User: How can a nanobody grip a helical surface where greasy leucine and valine side chains lie among charged and polar ones?

The target is a Salmonella lipoprotein: MKLRYAITLLLCLFLSACTLPDRFSDVAFQQLTLLQARSTRFLQDAARIPWQKETLLKDDRDIRQIFFQAERVARQRGDKHRLDNLALLKDHYLRLYARVMQHKQPLTYIQAERYQQQNNQVWKLAMQGECLRWGARCAQRDQNGVY

The starting nanobody is: QVQLVESGGGLVQPGGSLRLSCAASGFTDDFNNLAALGWFRQAPGQGLEAVAAIYFLLDKTYYADSVKGRFTISRDNSKNTLYLQMNSLRAEDTAVYYCAASRFLGKFRPSSITYWGQGTLVTVSS

This is the structural model for those sequences.
Amino acid sequence: MKLRYAITLLLCLFLSACTLPDRFSDVAFQQLTLLQARSTRFLQDAARIPWQKETLLKDDRDIRQIFFQAERVARQRGDKHRLDNLALLKDHYLRLYARVMQHKQPLTYIQAERYQQQNNQVWKLAMQGECLRWGARCAQRDQNGVY
Amino acid sequence: QVQLVESGGGLVQPGGSLRLSCAASGFTDDFNNLAALGWFRQAPGQGLEAVAAIYFLLDKTYYADSVKGRFTISRDNSKNTLYLQMNSLRAEDTAVYYCAASRFLGKFRPSSITYWGQGTLVTVSS
Repeated sequence: MKLRYAITLLLCLFLSACTLPDRFSDVAFQQLTLLQARSTRFLQDAARIPWQKETLLKDDRDIRQIFFQAERVARQRGDKHRLDNLALLKDHYLRLYARVMQHKQPLTYIQAERYQQQNNQVWKLAMQGECLRWGARCAQRDQNGVY
Repeated sequence: QVQLVESGGGLVQPGGSLRLSCAASGFTDDFNNLAALGWFRQAPGQGLEAVAAIYFLLDKTYYADSVKGRFTISRDNSKNTLYLQMNSLRAEDTAVYYCAASRFLGKFRPSSITYWGQGTLVTVSS
């Protein structure tokens, strides 16, 4: 087997590892963790002076791409529960984005703090909800420190 | 301990109205940690159906298609009480109605529920 096919097969196995219980749980947390981090950055950029329109548009494109990939993985696995939950989280983000971009000026300190607090709580509850779906595997992940 | 207690069920004629209440108690700082609060129903011989829910952090409500325009969910934060106003009631609305809460963000479905009420019977009959 040529090395290129081995690398391609390894990449497919990496993507296909989303079908294994442990790898699936790890990918789900990675995607939620990444969305939390990128939405936090979006709100940080939204509070920067002067108004960071192009940076905010780039942050938005990045976040939407992460949602697209998470939805694609969930569809490939037939995980309708995760698809429904991603739809709720995406709605949250899009409403947050609309509120930020409506002002066309930096968030005030109080607005940024309030939006960050709400956003962090949403993602915390989402990650906890994903953990609950996995039950014993989630507890094993925490105990073993792997995930 | 968290408790959800439903009230307001009873017998009503088709086209009538009822208001269900769910009194929540035993929440210390937990109200700030609830993701959703809502109602399920179970008609005789049927599974649980999500009727309506409030997603607090999302400022979003959900209604089942079968009840849209007829039912209204609301909450009085000062009284820790959830309400379901049911108007234009039909025979197919006959069910045991359950108050339910989730600490976790997700679509409002039985597997996502952290706390269940005991249920209150609603009968819509001539």

Advisor: It has to cover nonpolar surface while leaving polar groups with partners or water. Every structure and binding outcome here is computed, not measured. Numbering runs sequentially along each chain, not by an antibody scheme.

User: What does F to G at position 104 do?

Advisor: In the binder's CDR3, F104 rests against target Q128, G129 and L132. The modelled interface improves, making this variant the baseline. Glycine only grazes that patch, but binder R103 gains a backbone hydrogen bond to target Q128. Removing the ring may let the loop settle better.

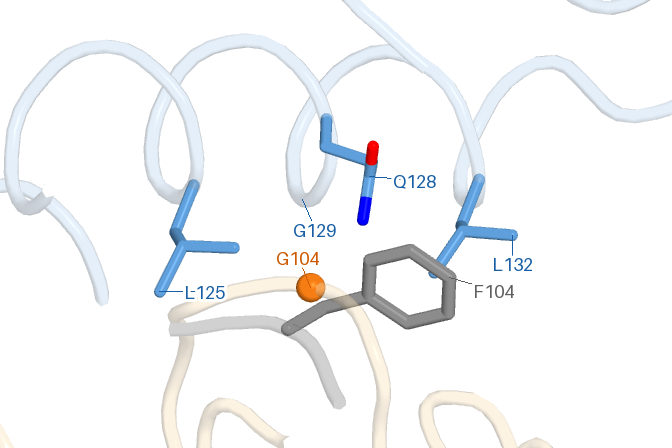
F to G at position 104, with the old side chain gray, the new residue orange and target L125, Q128, G129 and L132 blue. Here and below, any dashes link polar atoms that lie close in one sampled model; the description keeps to bonds found in a majority of the models.

User: And L to A at position 105?

Advisor: This CDR3 leucine lies against target L125, and their backbones share a hydrogen bond. Predicted binding is sharply reduced, so leucine stays. No reliable pose emerges, suggesting that the larger side chain anchors the loop.

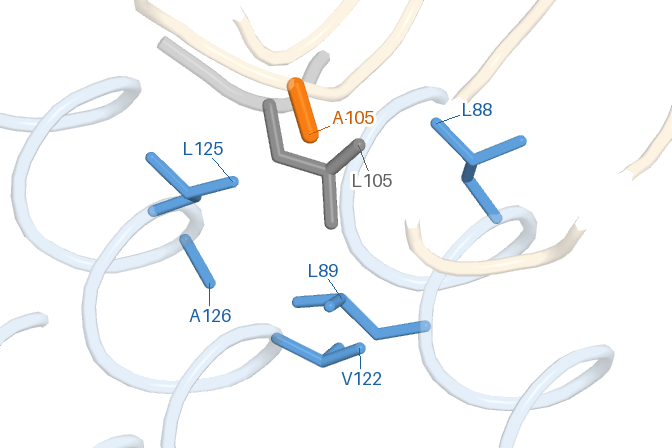
L to A at position 105, overlaid on the baseline pose, with target L88, L89, V122, L125 and A126.

User: What about A to V at position 35?

Advisor: A35, in CDR1, just brushes target L125. The predicted loss is large, and alanine is kept. The variant cannot be placed confidently, perhaps because a branched side chain lacks room.

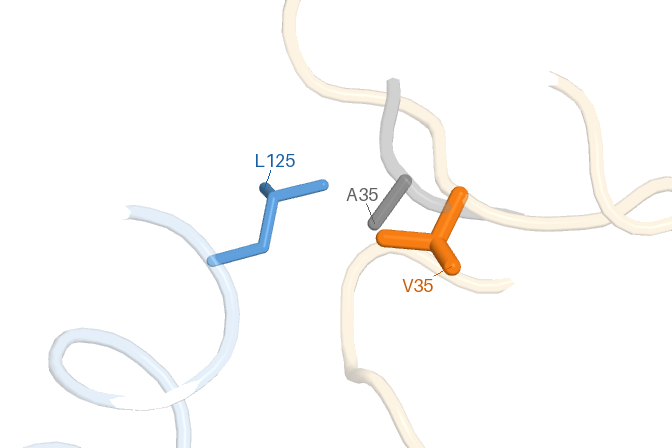
A to V at position 35, beside target L125.

User: D to T at position 30?

Advisor: D30, also in CDR1, makes no consistent target contact. Predicted binding is essentially unchanged, and the baseline keeps aspartate. Threonine finds no steady partner either, so this charge seems to matter little.

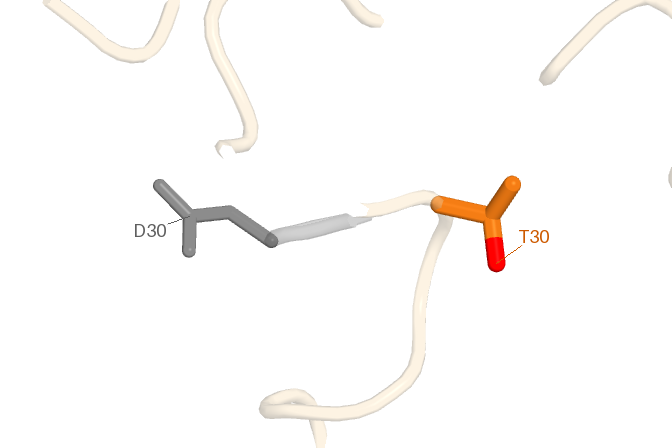
D to T at position 30, with the old binder overlaid on the new pose and no target residue nearby.

User: G to P at position 106?

Advisor: This CDR3 glycine skims target N85 and L88. Computed binding goes down steeply, so the edit is dropped. The pose is uncertain; proline may force an unsuitable bend on the loop.

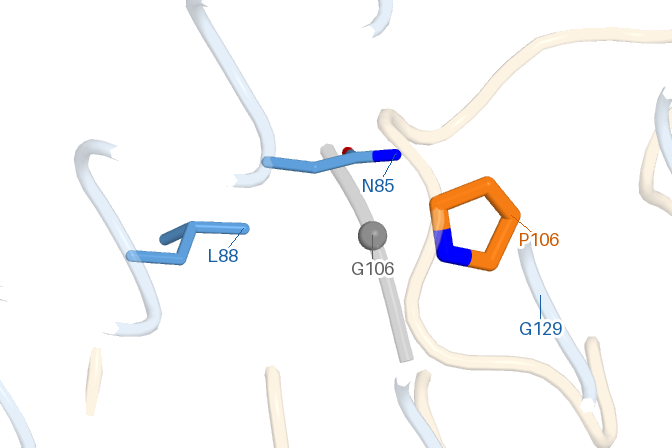
G to P at position 106, with target N85, L88 and G129.

User: How does A to F at position 35 fare?

Advisor: Alanine has only its light contact with target L125. The modelled interface deteriorates badly, and the baseline stands. The ring meets target L88 and L125, and binder L105 adds contacts with target N85, L89 and A126, but binder R103 loses its hydrogen bond to target Q128. The bulk may displace CDR3, a cost the added contacts apparently cannot repay.

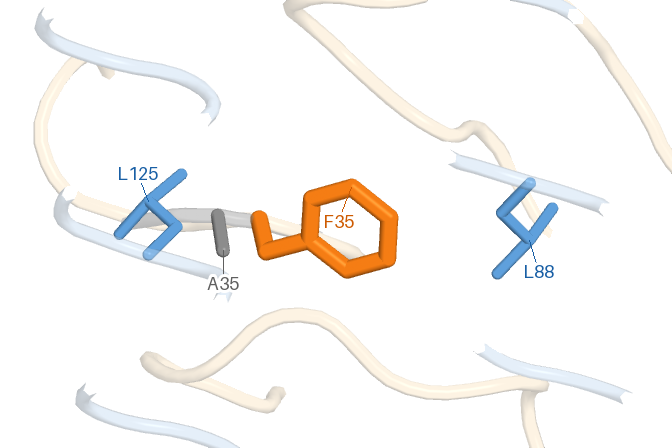
A to F at position 35, with target L88 and L125.

User: L to V at position 57?

Advisor: L57, in CDR2, sits against target Q121, V122 and L125. Predicted binding is improved, and valine joins the baseline. It keeps those contacts and makes a backbone hydrogen bond to target Q118, present at the start but absent from the preceding baseline. The shorter side chain probably lets the backbone approach more easily.

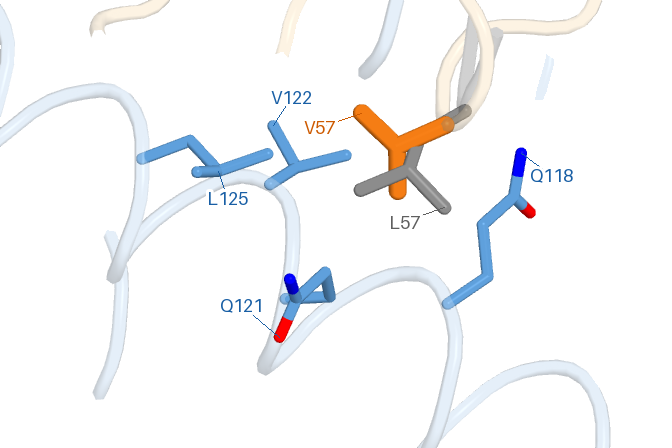
L to V at position 57, with target Q118, Q121, V122 and L125.

User: L to I at position 105?

Advisor: Leucine holds target L125 through packing and a backbone hydrogen bond. Computed binding stays about level, so leucine remains. Isoleucine preserves both interactions and also reaches target L88, L89 and V122, while binder K107 loses its salt bridge to target D84. These changes may cancel.

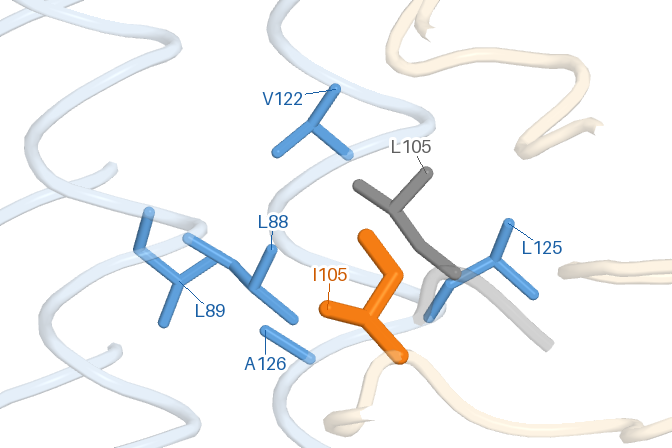
L to I at position 105, with target L88, L89, V122, L125 and A126.

User: With binder V57 in place, what does G to P at position 106 do?

Advisor: Glycine still lightly touches target N85 and L88. The result is a large predicted loss, and proline is left out. It grazes the same residues, so the contacts offer no explanation; backbone strain is a possibility.

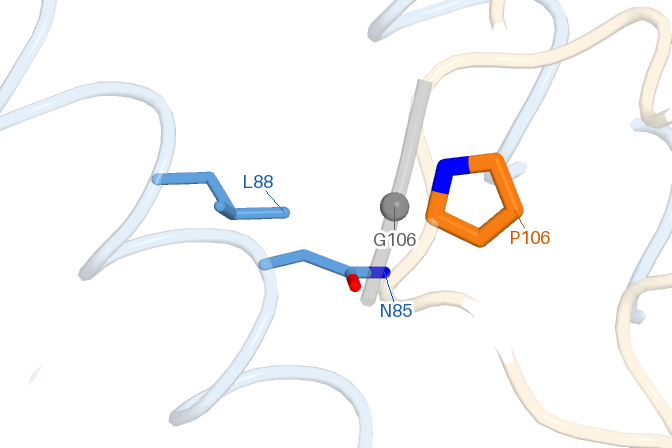
G to P at position 106, with target N85 and L88.

User: And L to A at position 105 on this baseline?

Advisor: Leucine's partner is still target L125. Computed binding again falls a long way, and the edit is discarded. No dependable pose is found, consistent with a methyl group being too small an anchor.

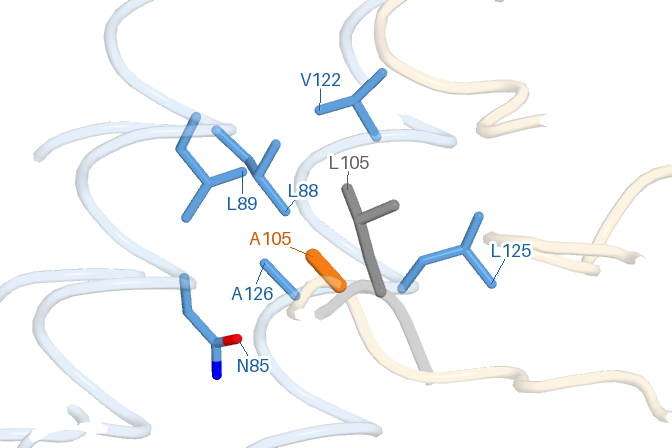
L to A at position 105, with target N85, L88, L89, V122, L125 and A126.

User: G to N at position 104?

Advisor: Glycine sits lightly by target L125, Q128, G129 and L132. Predicted binding is greatly reduced, so glycine stays. Asparagine presses on target G129 and L132, and the salt bridge from binder K107 to target D84 disappears. Since phenylalanine also trails glycine, the loop may need flexibility or minimal bulk here.

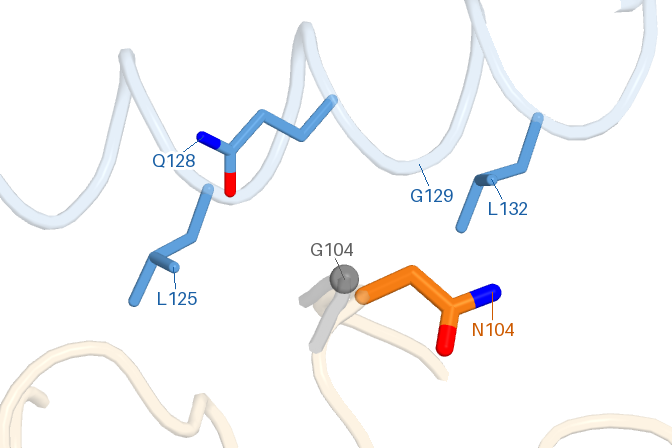
G to N at position 104, with target L125, Q128, G129 and L132.

User: What follows from L to G at position 58?

Advisor: This CDR2 leucine nestles against target H92 and V122, with a backbone hydrogen bond to target R95. The modelled interface deteriorates severely, and leucine is retained. The variant has no clear pose, plausibly because glycine removes packing and loosens the loop.

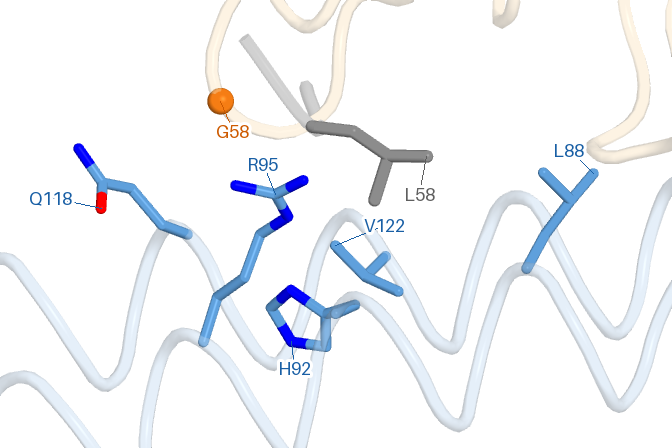
L to G at position 58, with target L88, H92, R95, Q118 and V122.

User: L to G at position 105?

Advisor: Leucine engages target L125 through side chain and backbone. The predicted loss is heavy, leaving the baseline as it is. No trustworthy pose results. Glycine could in principle form the same hydrogen bond, so nonpolar bulk appears necessary too.

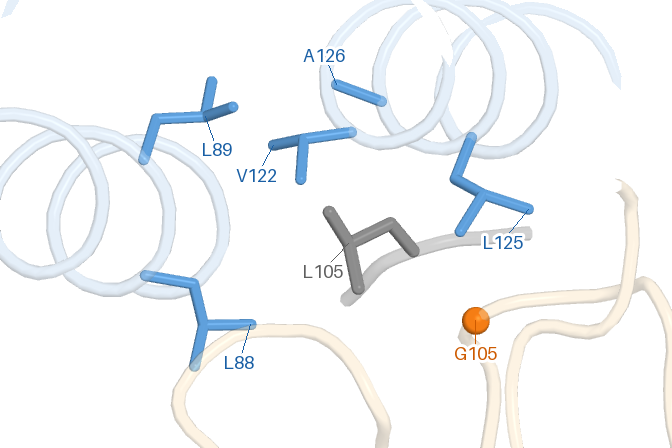
L to G at position 105, with target L88, L89, V122, L125 and A126.

User: A to L at position 35?

Advisor: In this baseline, alanine fits against target L125. Computed binding goes down sharply, so alanine remains. The binder's placement becomes uncertain. Valine, phenylalanine and leucine all do poorly, which points to a size limit.

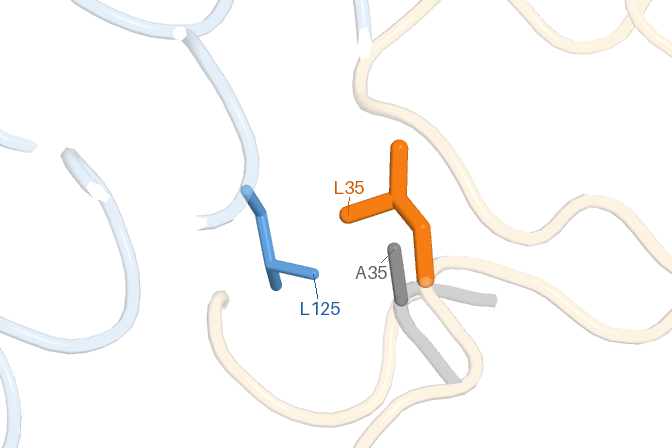
A to L at position 35, beside target L125.

User: G to Q at position 106?

Advisor: Glycine makes only glancing contact with target N85 and L88. There is a predicted gain, and this variant becomes the baseline. Glutamine lies against target N85, G129 and R133 and hydrogen-bonds to the G129 backbone. Its flexible, polar side chain likely bridges the site without proline's backbone restriction.

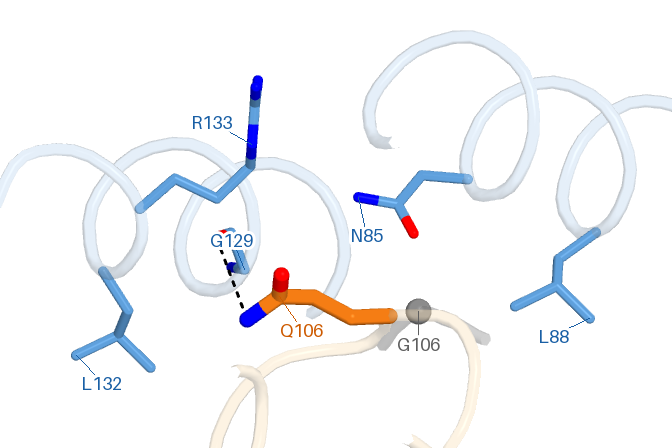
G to Q at position 106, with target N85, L88, G129, L132 and R133.

User: Which design comes out best overall?

Advisor: The one combining F to G at position 104, L to V at position 57 and G to Q at position 106. Its predicted binding is greatly improved over the start, and its interface is modelled with confidence.

Its sequence is: QVQLVESGGGLVQPGGSLRLSCAASGFTDDFNNLAALGWFRQAPGQGLEAVAAIYFVLDKTYYADSVKGRFTISRDNSKNTLYLQMNSLRAEDTAVYYCAASRGLQKFRPSSITYWGQGTLVTVSS

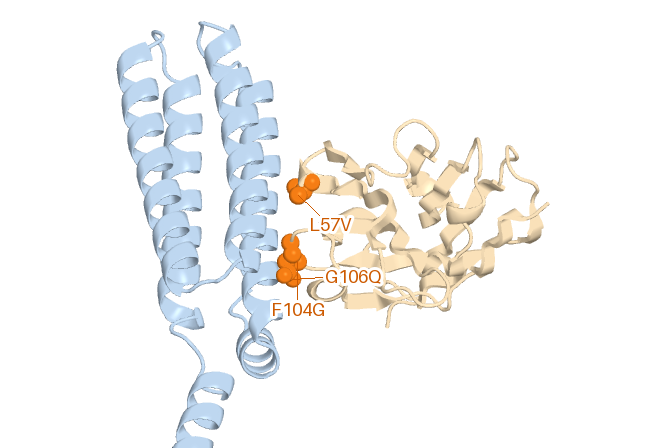
The final complex, with the target pale blue, the binder pale orange and side chains that differ from the start as orange spheres.

User: What does this target want from a binder?

Advisor: The predictions favor a closely fitted nonpolar center. Target L125 takes a small alanine at binder position 35, a compact valine at 57 and leucine or isoleucine at 105. Binder L58 covers target H92 and V122, while binder Y55 meets target L88.

Around that center, they favor glycine at binder position 104 and a hydrogen-bonding glutamine at 106. Modelled salt bridges join binder K60 to target D91, and binder K107 and R109 to target D84, though no variant tests those binder residues or Y55 directly.

In the binder, the predictions argue against enlarging position 35, placing phenylalanine or asparagine at 104, shrinking 105 to alanine or glycine, stripping the side chain from 58, and putting proline at 106.